# Side chains at the interface of a nanobody and VapC

The target was the bacterial ribonuclease VapC.

Target sequence: MNVVDTSGWLAYFAGEPNAKHFAPALQTPQELVVPTVTLYEVFKVVLRESSESAALQAVAAMQKGTVVDLSPKLALAASKLSLQHALPMADAIILATAQAFEATLWTQDAHFKGLDGVKYVVKK

Starting nanobody, numbered sequentially along the chain: QVQLQESGGGSVQAGGSLTLSCAASGYSSDLRVIGWFRQAPGKENEGVAAITTTVGLTTYADSVKGRFTISRDNAKDTVYLRMNSLKPEDTAIYYCASARFINLDPSVYLYWGQGTQVTVSS

Here is the predicted structure of the unmutated complex.
Amino acid sequence: MNVVDTSGWLAYFAGEPNAKHFAPALQTPQELVVPTVTLYEVFKVVLRESSESAALQAVAAMQKGTVVDLSPKLALAASKLSLQHALPMADAIILATAQAFEATLWTQDAHFKGLDGVKYVVKK
Amino acid sequence: QVQLQESGGGSVQAGGSLTLSCAASGYSSDLRVIGWFRQAPGKENEGVAAITTTVGLTTYADSVKGRFTISRDNAKDTVYLRMNSLKPEDTAIYYCASARFINLDPSVYLYWGQGTQVTVSS
């Protein structure tokens, strides 16, 4: 099982150099978990920096994976991770979701560098 | 700065095939997303297909799915549109263009080629 954070999705849709590191997980949707907060963040960035049409296309592609909503259990787990690792709220929700599914978290966001279960690549 | 040049347009009978080429040059960050667009007489510009040049992520308009294939070469400086099973309604000027994110919305594409004519006769 794989989770890709917002930074990885945006690299993929923009064709950034690191897209090749995220592509295997993103092209295996049957093993892909998508936290709803990641949909929110990707949609907002693409809406701001392109258009609503482009943003809808991006989130439609993301929804080929298994979308997971923020449950009370996940919210509490995310709060603890946020304090333990000094993570912003969205990052903590993404990490908590990945841990709940025993998934690998793929990212280029340095907030995750060095954390267990995370595959981090430096943004080029 | 990105520079885009289309080639490969022409005339063909319905059911035929053509391959368009988009030669792209400039800084690599401006070449990461390439799309093909078309404008028929009296119609608005519409998205046909787009590709990211790094991993080959593609998207297609519903009207061309299964008939058109977008691809890139290994050198990453040319993007192709292979058009099979052509119909008279595919007649248009075809443009390649570049954008930040993969999509089929022409309003967010920044750099445009000059266009190449495709004519499909019945």

Every structure and effect on binding described here came from computational prediction and is best read as an informed guess, since none was measured.

## The CDR1 and CDR3 contacts

The first candidate carried R32L in CDR1. Against the target, this variant was predicted to perform worse than the starting design, which served as the reference. The binder's R32 had lain along the target's G15, E16 and P17, whereas leucine reached only G15. In CDR3, the backbone of L104 also lost its hydrogen bond to the target's Q57. Arginine's length and positive charge probably suited a stretch containing acidic E16, so R32 stayed.

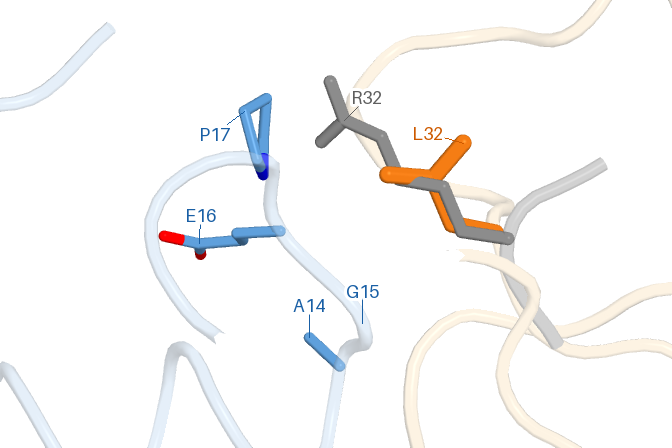
R32L beside the target's G15, E16 and P17, with the old side chain in gray, the new one in orange and target residues in blue. Only one of the repeated predictions is pictured each time, with dashes for its possible hydrogen bonds; the discussion ignores those that don't recur across predictions.

Next came F101V + D105V + V108T, all in CDR3. The prediction read as a large loss for binding, and no reliable pose emerged. In the reference, F101 had nestled among the target's L10, F13, A14 and V46. The binder's D105 had hydrogen-bonded to the target's S51 and touched S53, while V108 had rested on the target's S50. Valines could have replaced neither the ring's bulk nor the aspartate's hydrogen bond, but the combination left the blame unassigned. None of the edits was kept.

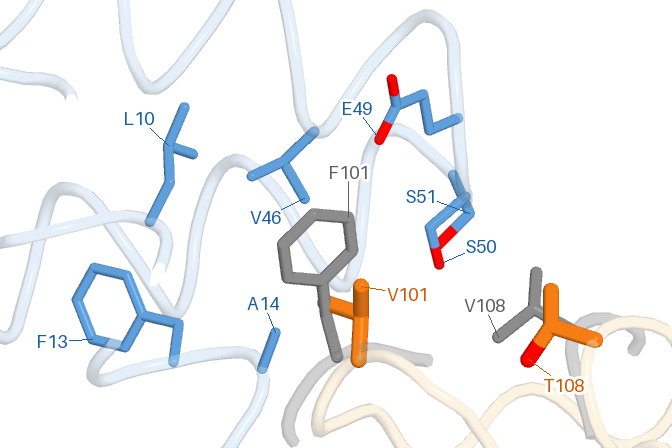
F101V and V108T with the target's L10, F13, A14, V46 and S50.

## CDR2 and its neighbors on the target

The next candidate had L57V in CDR2. Compared with the reference, it showed a loss of predicted affinity. The binder's L57 had touched both Y12 and F13 of the target, and the shorter valine kept only Y12. Giving up nonpolar contact with an aromatic ring was one possible cost, though a single substitution could not establish a rule. The reference was unchanged.

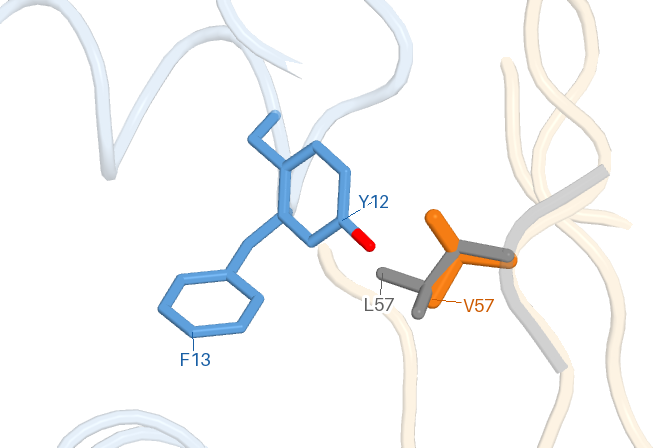
L57V next to the target's Y12 and F13.

Were the binder to take on L57A + R100K, the model indicated, binding would improve. Like valine, alanine at 57 touched only the target's Y12, so losing F13 could not by itself explain the previous result. In CDR3, lysine preserved the salt bridge that R100 had made with the target's E49. Elsewhere, the binder's R32 slipped off the target's E16. These contacts did not account for the gain, and neither edit could be credited alone. The pair entered the reference.

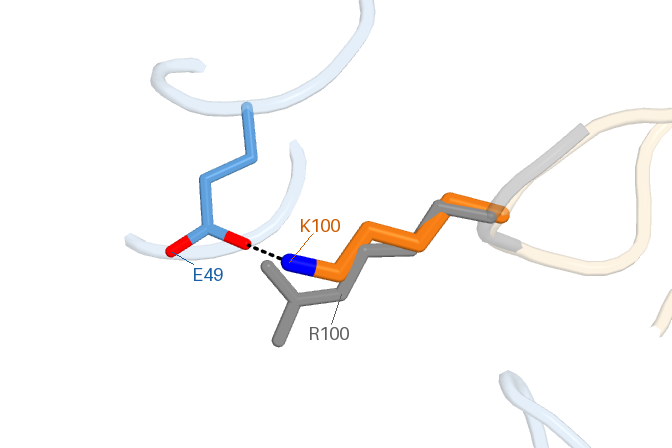
R100K with the target's E49.

When it came to T52M, predicted binding got much worse. The binder's T52 had sat against the target's G15, and with methionine the model could not place the nanobody convincingly. Glycine has no side chain, so a partner can approach its backbone closely. The long methionine probably did not fit where compact threonine had, and T52 was retained.

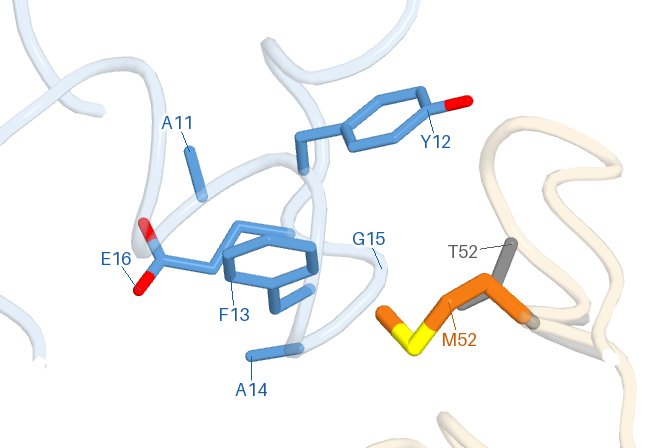
T52M laid onto the earlier design's pose, near the target's A14, G15 and E16.

T54V yielded a binder expected to grip the target more firmly than the reference did. The binder's T54 had touched the target's G15 and hydrogen-bonded to its backbone. Valine, similar in shape but with a methyl in place of the hydroxyl, gave up that bond and leaned on the target's K20. In CDR1, R32 traded the target's P17 for E16, and V33 regained a contact with the target's A14.

Lysine's hydrocarbon stem can be a good partner for a nonpolar group, and the old hydrogen bond may have barely repaid the cost of taking a hydroxyl out of water. V54 was carried forward.

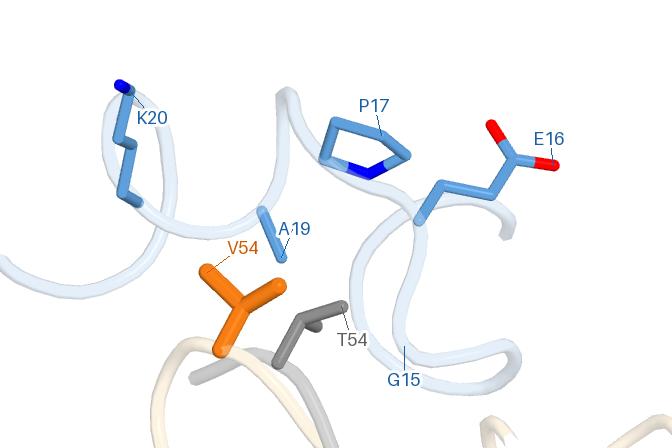
T54V among the target's G15, P17, A19 and K20.

The following candidate combined A57Y + V108T + L110K. It was predicted to perform better against the target than the reference. Tyrosine at 57 touched the target's Y12 and restored contact with F13, plausibly a good match of one aromatic ring to its aromatic neighbors. In the reference, V108 had touched the target's S50 and S51, and threonine kept only S50. Binder position 110 made no lasting contact as either leucine or lysine, and R32 again left the target's E16.

Tyrosine offered the most visible explanation, but its share was not isolated. All three edits joined the reference.

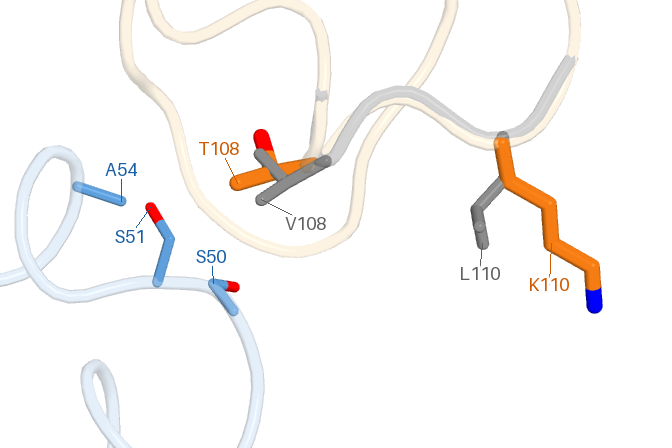
V108T and L110K, shown with the target's S50, S51 and A54.

## The nonpolar surface and its rim

Y57A + F101Y + N103K was, by the model's account, a large loss for binding. No trustworthy pose was found. In the reference, Y57 had covered the target's Y12 and F13, and N103 had touched the target's A54. The binder's F101 had held its nonpolar partners and also reached the target's E49.

Alanine at 57 had been tolerated earlier, which pointed toward the CDR3 edits. A hydroxyl on the enclosed ring or a long, charged lysine beside the target's helix could each have been costly. The candidate was dropped.

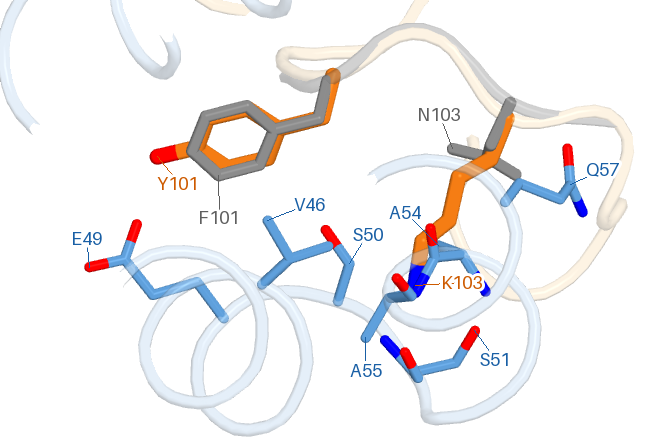
F101Y and N103K laid onto the earlier design's pose, with the target's V46, E49, A54 and Q57.

The binder carrying V55L + N103L showed a steep fall in computed affinity relative to the reference. It too lacked a dependable pose. The binder's V55 had fitted among the target's Y12, A19, K20 and A23, where a longer leucine may have been crowded. At 103, leucine would have replaced a polar amide beside the target's A54 with a nonpolar group of similar size. Either edit could have been responsible, and neither was adopted.

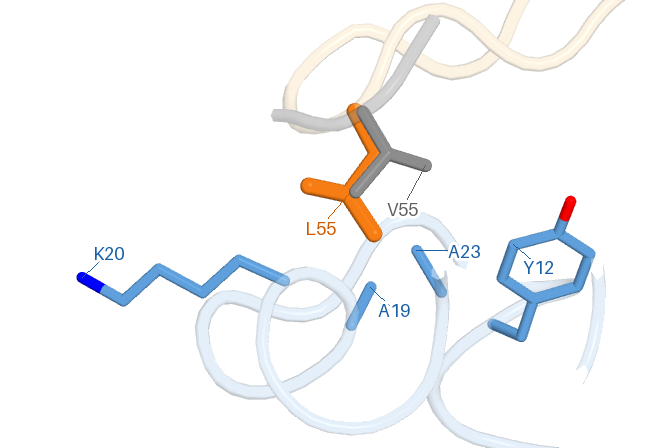
V55L laid onto the earlier design's pose, among the target's Y12, A19, K20 and A23.

With V33F in CDR1, the expected result was a large loss of binding. The binder's V33 had rested on the target's A14, while phenylalanine lost that contact and only grazed the target's F13. The ring was probably too large for the space that valine filled, so the extra nonpolar surface brought no useful packing. V33 remained.

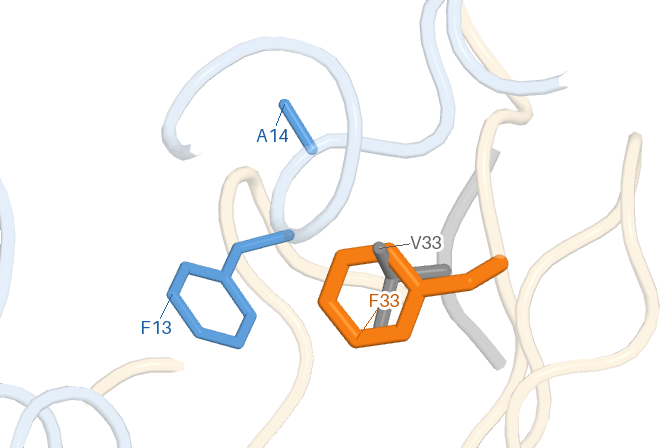
V33F beside the target's F13 and A14.

As for F101Q, modelled binding became far weaker. The prediction settled on no credible arrangement. Because this edit stood alone, it showed directly how much the model depended on the binder's F101. The target's L10, F13, A14 and V46 offered mostly hydrocarbon, which would suit a flat, nonpolar ring much better than an amide in need of hydrogen-bond partners. Phenylalanine was kept.

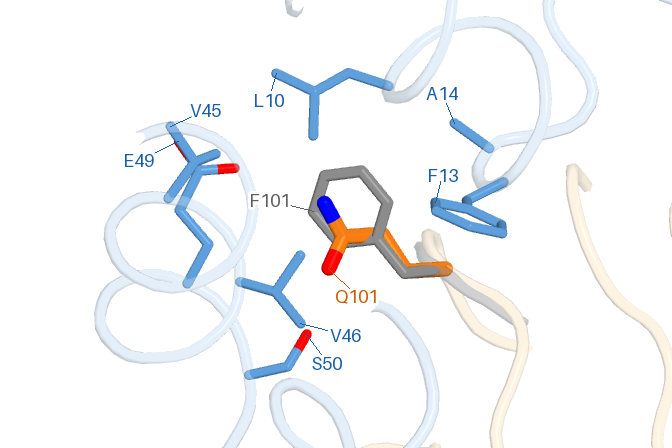
F101Q laid onto the earlier design's pose, with the target's L10, F13, A14 and V46.

R32E + F101M gave a binder predicted to hold the target far less firmly than the reference. Methionine still touched the target's F13, A14 and V46 but lost L10 and E49. Where R32 had packed against the target's G15, glutamate merely brushed A14 and G15. The binder's V54 picked up a contact with the target's G15.

Methionine may have filled the ring's site incompletely, and the charge reversal put an acid near the target's E16. The two effects could not be separated, and both edits were discarded.

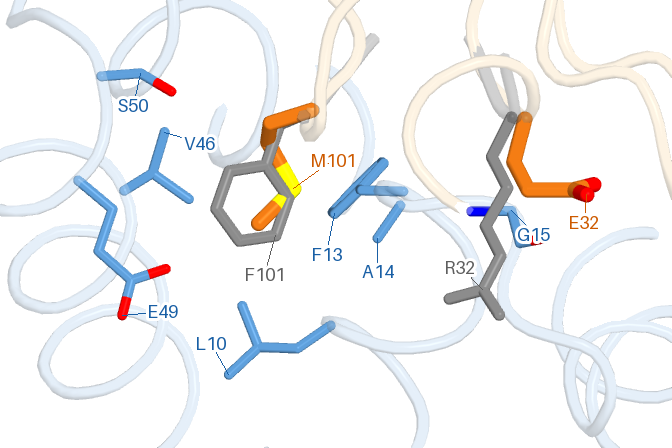
F101M and R32E with the target's L10, F13, A14, G15 and V46.

## CDR3 along the target's helices

The N103E variant was predicted to perform far worse against the target than the reference. Glutamate kept asparagine's contact with the target's A54 and added a hydrogen bond to that residue's backbone. However, the binder's L104 lost its backbone hydrogen bond to the target's Q57, and D105 lost both its bond to the target's S51 and its contact with S53.

The longer, charged side chain, close to the binder's acidic D105, may have shifted the loop. The lesson was to judge a new bond together with what its neighbors gave up. N103 stayed.

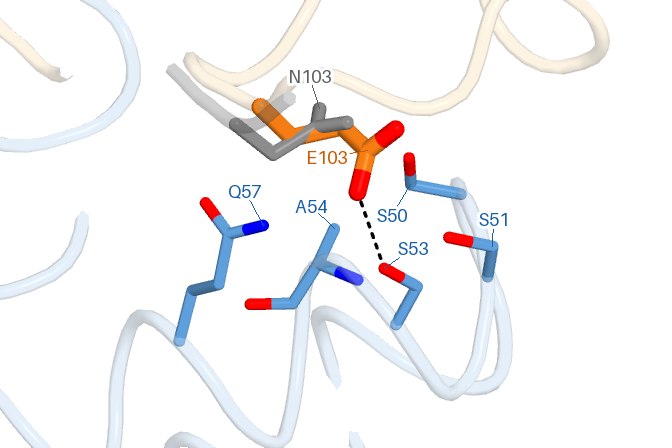
N103E with the target's S51, S53, A54 and Q57.

V33I + N103W + D105T amounted to a large predicted loss for binding. The model gave no firm placement for the nanobody. Isoleucine added bulk where V33 had met the target's A14, and tryptophan added much more where N103 had met the target's A54. Threonine removed the carboxylate with which D105 had bonded to the target's S51. Crowding and a lost polar contact were both plausible causes, and the reference stood.

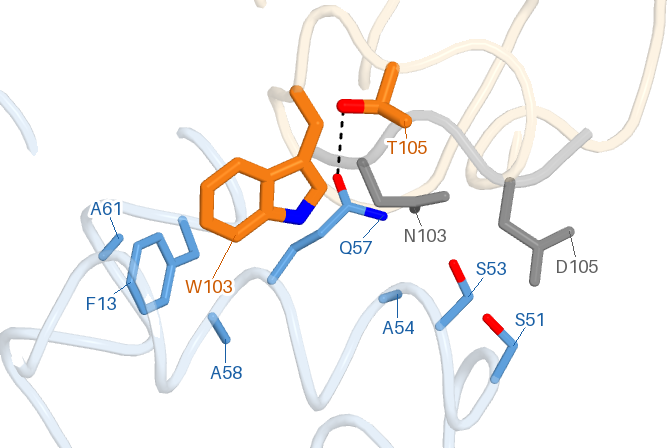
N103W and D105T with the target's S51, S53, A54 and Q57.

In comparison with the reference, the binder carrying F101S showed a severe drop in predicted affinity. Its pose could not be determined with confidence. Small, polar serine would have left the target's L10, F13, A14 and V46 largely uncovered. This agreed with the glutamine result and suggested a need for a large nonpolar group, so F101 was retained.

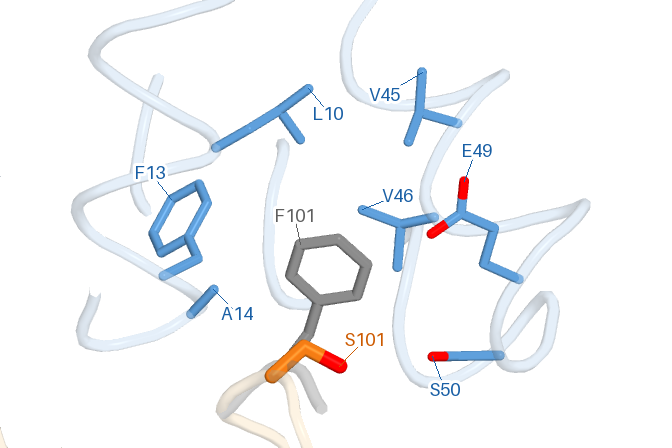
F101S laid onto the earlier design's pose, with the target's L10, F13, A14 and V46.

Had the binder taken on R32N + K100R + T108I, the computed result would have been a large loss of binding. Asparagine at 32 kept contact with the target's G15 and added a hydrogen bond to its backbone. Arginine at 100 preserved the salt bridge to the target's E49, and isoleucine at 108 touched the target's S51 as well as S50. The contacts looked no poorer and did not explain the loss. These edits were not carried forward.

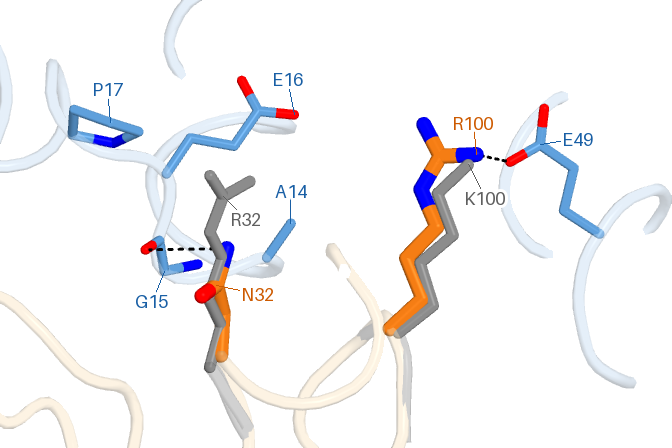
R32N and K100R with the target's G15, E16 and E49.

## The complete interface

The best design was the reference established by A57Y + V108T + L110K. Relative to the start, it carried T54V + L57Y + R100K + V108T + L110K. It was predicted to bind far better, with a confidently modelled interface.

Final sequence: QVQLQESGGGSVQAGGSLTLSCAASGYSSDLRVIGWFRQAPGKENEGVAAITTVVGYTTYADSVKGRFTISRDNAKDTVYLRMNSLKPEDTAIYYCASAKFINLDPSTYKYWGQGTQVTVSS

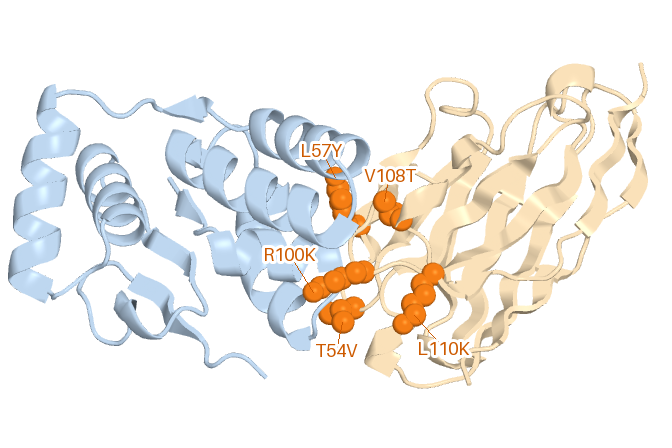
The whole final complex, with the target in pale blue, the binder in pale orange and the side chains that differ from the start as orange spheres.

The predictions favored a binder anchored by F101 on the target's L10, F13, A14 and V46. Every candidate that replaced this ring fared much worse. Around it in CDR3, they favored a positive side chain at 100 facing the target's E49, with lysine in the best design. They also favored keeping N103 against the target's A54 and D105 bonded to the target's S51. The backbones of the binder's I102 and L104 supplied hydrogen bonds to the target's F13 and Q57, respectively.

In CDR1 and CDR2, the predictions favored R32 along the target's G15 and compact residues at the close approaches: V33 on the target's A14, T52 on its G15, and V55 between its Y12 and A23. Nonpolar V54 suited the target's K20. Y57 covered the target's Y12 and F13, although its support, like that for K100, T108 and K110, came only from combined edits.

The changes to avoid, on these predictions, were polar replacements for F101, bulky side chains at binder positions 33 and 52, and new hydrogen bonds gained at the expense of the existing CDR3 contacts.